A tryptophan on one of the target's helices lies in the middle of this binding site, with a phenylalanine and a proline from another helix nearby. The target is a bacterial methylated-DNA--protein-cysteine methyltransferase-related protein, and the binder is a helical minibinder of 86 residues. Every structure and outcome described here is a computational prediction, not a measurement.

Target sequence: MANVDRPFEAVWKIVKKIPRGRVATYGQISQLIGRRLTPVGVGWAIRAAGDDRIPWQRVVNASGGISTDDQHPGLQRAMLEAEGVRFERDGRIDLARYGWKPRLR

Starting binder: DSLLRFLRWLGRNPPALIDAREALRLIEATSERVRRSPPSSRAARRSYRRYFEGWVERARDEGILTADEVRRGLRAFDRALRRLAA

This is the structural model for those sequences.
Amino acid sequence: MANVDRPFEAVWKIVKKIPRGRVATYGQISQLIGRRLTPVGVGWAIRAAGDDRIPWQRVVNASGGISTDDQHPGLQRAMLEAEGVRFERDGRIDLARYGWKPRLR
Amino acid sequence: DSLLRFLRWLGRNPPALIDAREALRLIEATSERVRRSPPSSRAARRSYRRYFEGWVERARDEGILTADEVRRGLRAFDRALRRLAA
């Protein structure tokens, strides 16, 4: 279990485990930390970590959409494409194909 | 300065988007981040303080945090700000 007293650090530890080329949703991460944070709160925790601390690009919304309000427009998409993630025509990611499944062997 | 960018991002994201417990955890995490990466100058320190203060005061005004919680959060942040980067 993640550290009960420090939910932001629990988010950071889980995000670090997302493999290259896979994505997780804010809601999935919220569930993995026992819902100590809402999905919105997970997003704030990721922002609090700083850009160079965790693979924040691998976290997406429930529809497979990425943020458009980032300080670096297009950066998240470019990073994910470099990891081999393909975007659908509508700009979303196919979560069935790219979704992280942390209990897999 | 990635910390200044984060503090500006807080200014664009109202505290009412998260609950009181999440806001308090954010205050703790932000203070810890300042301790790890102290401001490089007195001017940077003043900027960090201004952006942070603006956000916690908004949290009080929106009813997310009490006046006492804001006061304690500001004191903790000010303690974290005492050191300048070497």

In the starting model, the binder's Trp9, Leu10, Asn13, Leu17, Ile18, Leu26 and Trp55 gather around target Trp44. Binder Phe6 rests against target Arg47 and Ala48. The binder's second helix runs past target Pro7 and Phe8 and reaches the target loop carrying Leu37 and Thr38. Each round makes one binder edit to the running best, initially the starting design, and is compared with it.

## Round 1: R25Y

R25Y scores far above the starting design. Arg25, on the binder's second helix, lies against target Pro7 and Phe8. Tyrosine keeps those contacts, extends to target Leu37 and Asp5, and forms a hydrogen bond with Asp5. An uncharged ring probably suits this largely nonpolar patch better than a charged arginine does. The edit is carried forward.

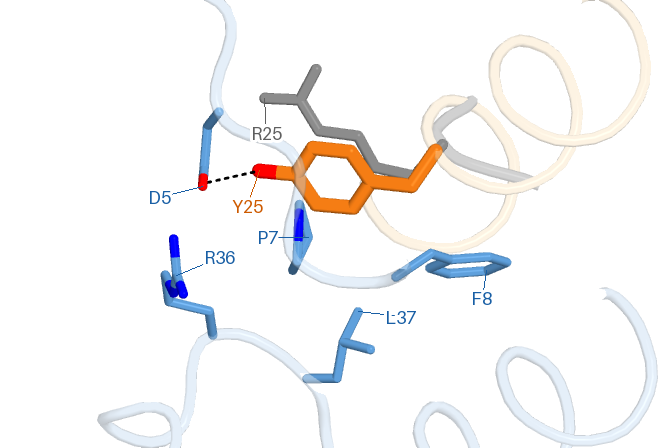
R25Y beside target Asp5, Pro7, Phe8 and Leu37, with the old side chain in gray, the new one in orange and target residues in blue. Here and below, any dashes link polar atoms that lie close in one sampled model; only those that persist from model to model count as bonds in the text.

## Round 2: I18Y

I18Y is a far poorer predicted binder than the running best. Ile18 sits in the loop between the binder's first two helices and leans on target Trp44. The tyrosine variant cannot be placed reliably on the target, so its contacts are unknown. A long aromatic side chain may not fit where the compact isoleucine does. Ile18 stays.

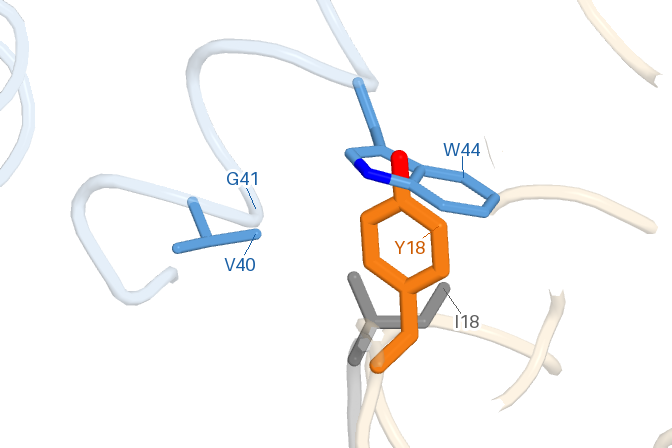
I18Y laid onto the earlier design's pose, with target Val40, Gly41 and Trp44.

## Round 3: P14A

With P14A, the design scores far below the running best. Pro14, in the same binder loop, only grazes target Trp44, yet the alanine variant has no dependable binding arrangement. Direct contact hardly explains so large a loss. Proline restricts the backbone, so it may hold the loop in a shape that presents its neighbours to the target. The proline is kept.

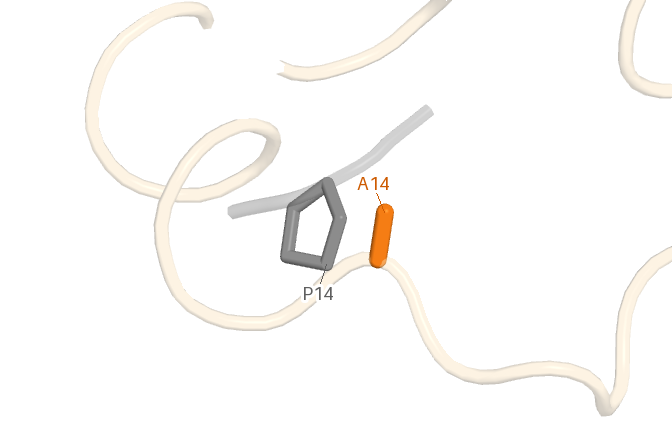
P14A, with no target residue near enough to be drawn.

## Round 4: Y25L

Y25L scores about level with the running best. Leucine still covers target Pro7 and Phe8, but gives up the tyrosine's contacts with target Asp5 and Leu37, including the hydrogen bond. This suggests that those extras matter little, and that an uncharged, hydrophobic side chain over the proline and phenylalanine is enough. Tyr25 remains in the running best.

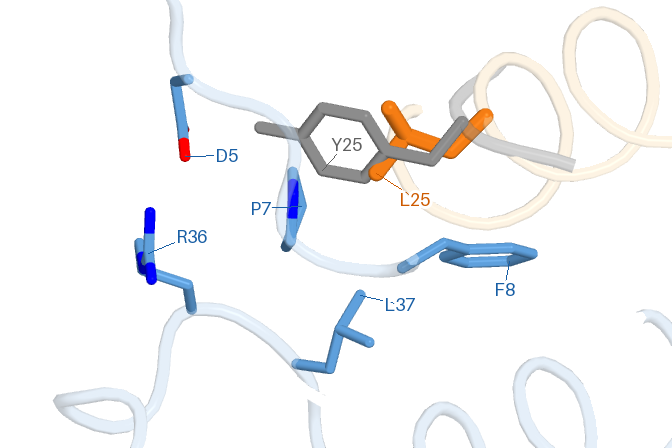
Y25L with target Asp5, Pro7, Phe8 and Leu37.

## Round 5: R5H

R5H leaves predicted binding essentially unchanged. Arg5, on the binder's first helix, forms a salt bridge with target Asp51, whereas histidine rests against target Gln71. Elsewhere, binder Arg12 gains a salt bridge with target Asp70. The new contacts may offset the lost one, or none of them may count for much. The edit is not carried forward.

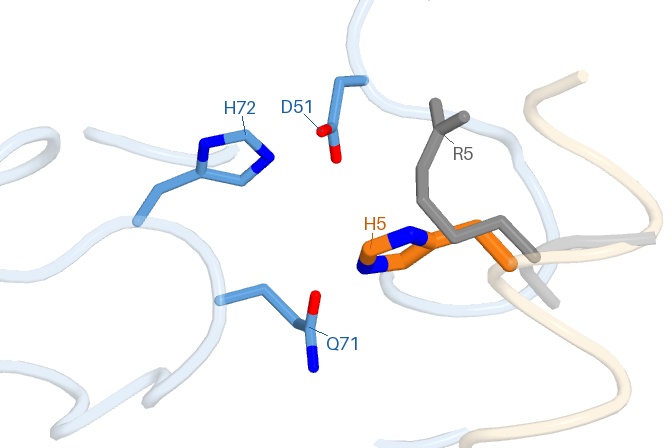
R5H with target Asp51, Gln71 and His72.

## Round 6: E22N

E22N scores far below the running best. Glu22, on the binder's second helix, lies along target Leu37 and Thr38 and hydrogen bonds to both the backbone and the side chain of Thr38. With asparagine, the prediction yields no trustworthy placement of the binder. Being shorter and neutral, asparagine probably cannot reproduce the carboxylate's hold on this target loop. Glu22 is retained.

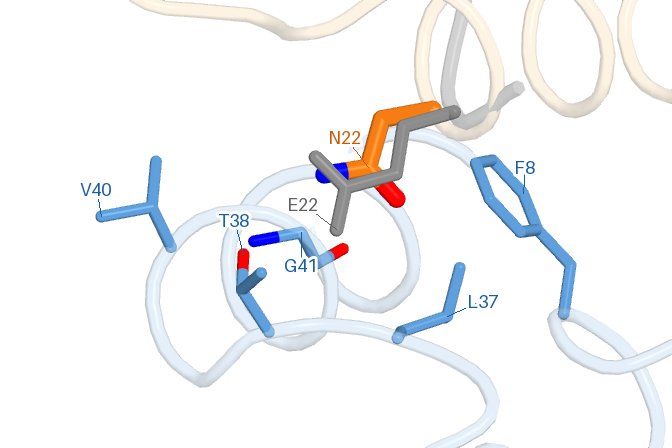
E22N superimposed on the earlier design's pose, near target Phe8, Leu37 and Thr38.

## Round 7: E22F

E22F makes a much poorer predicted binder. Again, how the variant would sit on the target is uncertain. Phenylalanine offers ample nonpolar surface, but its side chain cannot make the glutamate's hydrogen bonds to target Thr38. Together with round 6, this points to a need for the right reach and hydrogen bond acceptors in the same side chain. Glu22 stays.

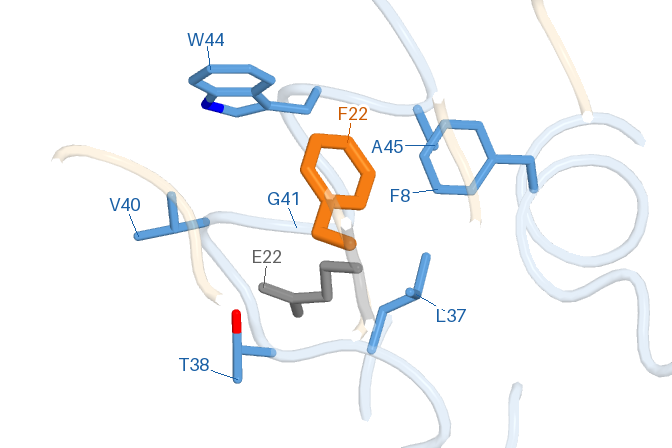
E22F laid onto the earlier design's pose, among target Phe8, Leu37, Thr38, Gly41 and Trp44.

## Round 8: N13Q

N13Q is a better predicted binder than the running best. Asn13, in the loop after the binder's first helix, touches target Trp44, and so does the glutamine. The contacts therefore do not explain the gain, though an extra methylene may let the amide settle more comfortably against the indole ring. The running best now carries N13Q/R25Y.

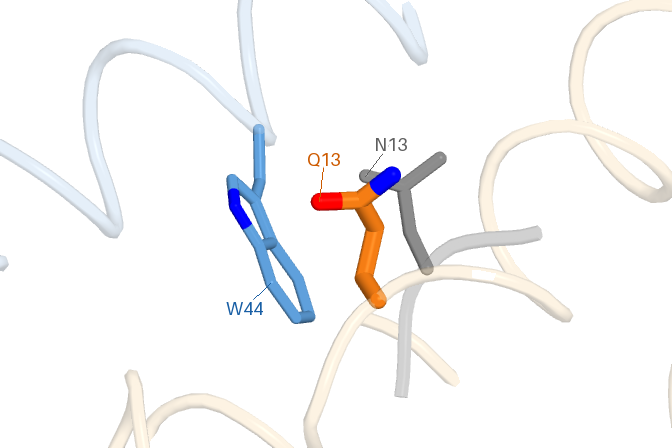
N13Q next to target Trp44.

## Round 9: Y25R

Y25R, which restores the starting residue, scores below the running best. In the model containing Gln13, binder Tyr25 contacts only target Pro7 and Phe8. Arginine touches both and adds a hydrogen bond to the backbone of target Asp5, yet fares worse. As in rounds 1 and 4, hydrophobic character seems to count for more here than a polar link. Tyr25 is kept.

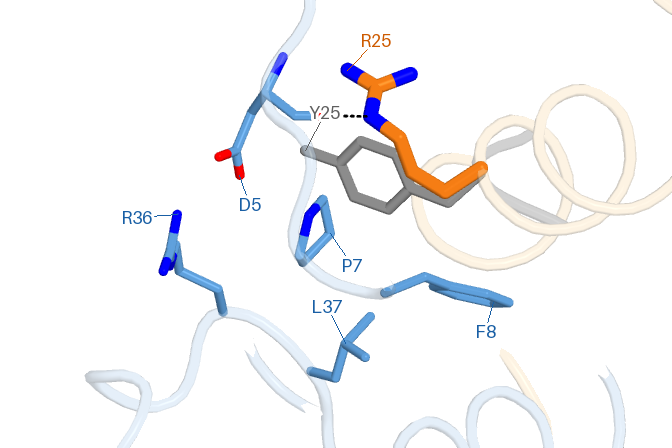
Y25R with target Asp5, Pro7 and Phe8.

## Round 10: E69D

E69D makes no appreciable difference to predicted binding. The position is on the binder's fourth helix, where neither glutamate nor aspartate keeps up a contact with the target. Shortening a side chain away from the interface while preserving its charge would be expected to do little. The running best keeps Glu69.

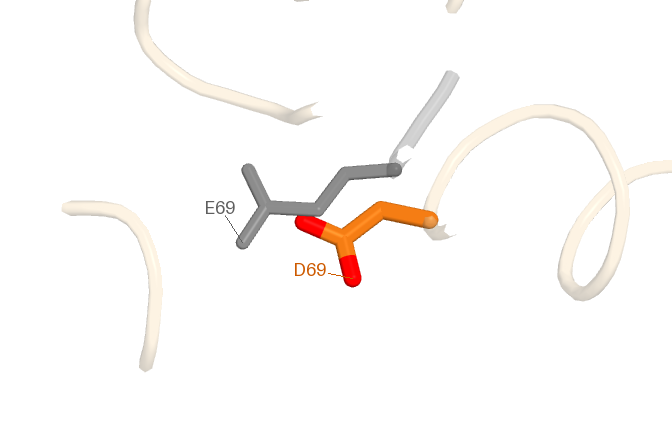
E69D, with no target residue within drawing range.

## Round 11: S31V

The S31V variant scores on a par with the running best. Ser31 belongs to the binder's second helix, but unlike several residues along that helix it does not consistently engage the target, and neither does valine. The added nonpolar surface apparently has nothing on the target to cover. Ser31 remains.

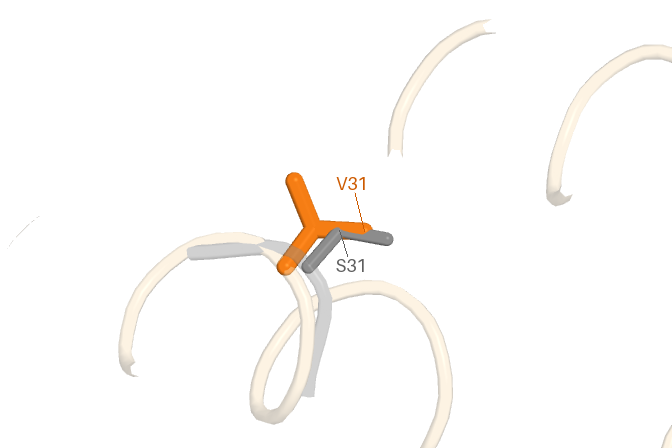
S31V, with no target residue close enough to appear.

## Round 12: R5Q

R5Q is neither a better nor a poorer predicted binder. In the current running best, binder Arg5 merely brushes target Gln71 and no longer shows the salt bridge seen in round 5. Glutamine has no lasting contact with the target. Since histidine is also tolerated, this position seems peripheral and its charge dispensable. Arg5 is left in place.

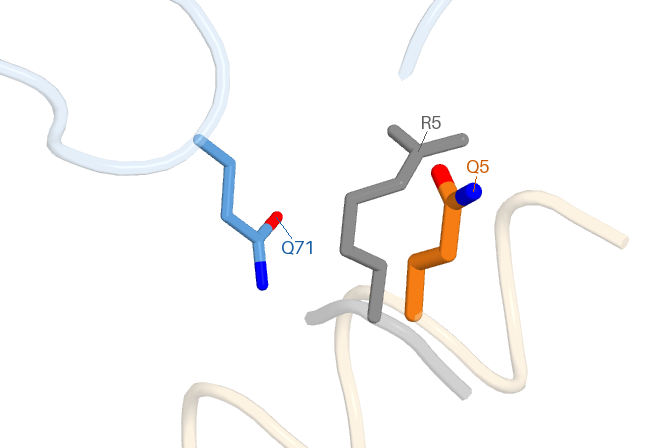
R5Q near target Gln71.

## Round 13: F6M

F6M drops the design far below the running best. Phe6, on the binder's first helix, lies against target Arg47 and Ala48. Methionine reaches these and target Trp44 too, but the binder shifts on the target. Binder Gln13, Leu17 and Ile18 all lose contact with Trp44, while binder Trp9, Leu17 and Ile18 pick up target Gly43, Val40 and Thr38, respectively.

The rigid phenyl ring may set the binder's position in a way that flexible methionine cannot, and the new contacts do not appear to make up for the loop leaving the tryptophan. Phe6 stays.

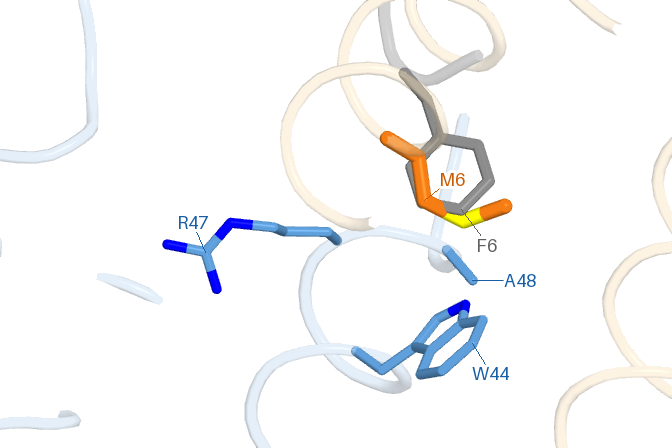
F6M with target Trp44, Arg47 and Ala48.

## Round 14: L26F

L26F gives a far poorer predicted binder. Leu26, on the binder's second helix, touches both target Phe8 and Trp44. Phenylalanine has the same partners, so the contacts alone do not account for the loss. A plausible reading is that a broad, rigid ring fits badly in the space by these two aromatic residues. The edit is dropped.

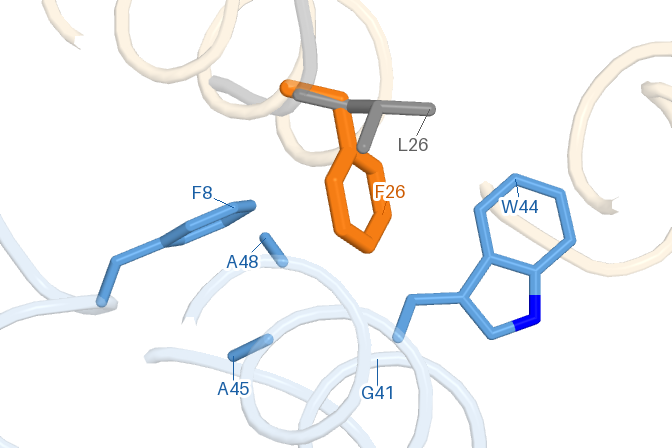
L26F among target Phe8, Gly41, Trp44, Ala45 and Ala48.

## Round 15: L26M

L26M scores about the same as the running best. Methionine preserves the leucine's contacts with target Phe8 and Trp44 and also reaches target Ala48. It is close to leucine in volume and can bend, which may let it fit where phenylalanine does poorly. The added contact brings no evident benefit, and Leu26 is retained.

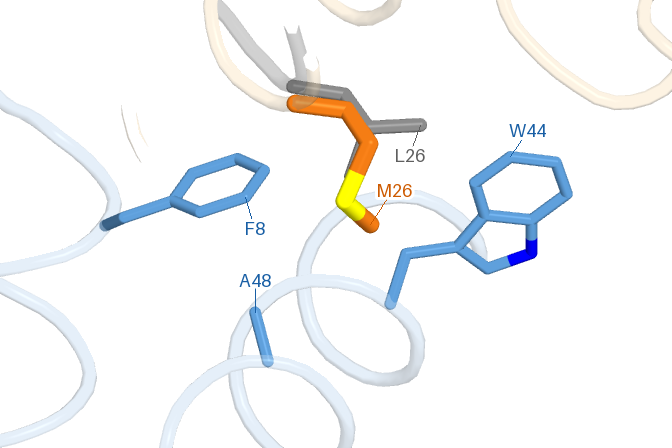
L26M with target Phe8, Trp44 and Ala48.

## Round 16: L26Y

With L26Y, the design scores far below the running best. Like leucine, tyrosine contacts target Phe8 and Trp44, and it adds hydrogen bonds to the backbone of target Gly41 and Trp44. Binder Arg12 also gains a salt bridge with target Asp70, and binder Arg33 settles against target Ala48.

More contacts thus need not mean better predicted binding. Because phenylalanine also fares badly while methionine is tolerated, the ring's bulk and shape are the likeliest cause. Leu26 stays.

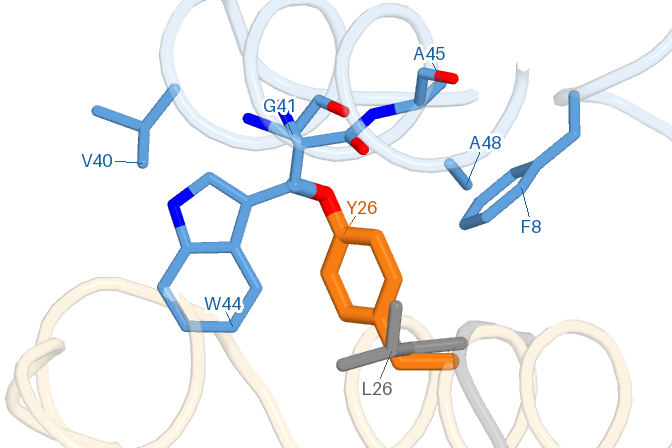
L26Y among target Phe8, Gly41, Trp44 and Ala48.

## The resulting design

The best design overall is N13Q/R25Y. It scores far above the start, and its interface is predicted with confidence.

Final binder: DSLLRFLRWLGRQPPALIDAREALYLIEATSERVRRSPPSSRAARRSYRRYFEGWVERARDEGILTADEVRRGLRAFDRALRRLAA

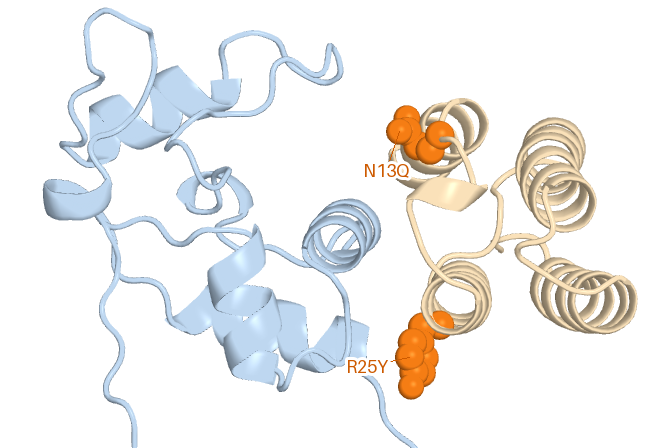
The whole final complex, with the target in pale blue, the binder in pale orange and the side chains changed by N13Q/R25Y as orange spheres.

The predictions favor a binder that surrounds target Trp44 with mostly nonpolar side chains. In the binder's loop, they prefer glutamine to asparagine at position 13, proline to alanine at 14, and isoleucine to tyrosine at 18. Binder Trp9, Leu10, Leu17 and Trp55 complete the surroundings, though no round tests them. Phenylalanine at binder position 6, against target Arg47 and Ala48, appears to keep this arrangement in place.

On the binder's second helix, the models favor glutamate at 22 to hydrogen bond with target Thr38, a hydrophobic residue such as tyrosine or leucine at 25 over target Pro7 and Phe8, and leucine or methionine at 26. Binder positions 5, 31 and 69 tolerate the edits tried without gaining from them. For predicted binding, the things to avoid are aromatic rings at 18 or 26, arginine at 25, and giving up the ring of Phe6, the stiffness of Pro14 or the carboxylate of Glu22.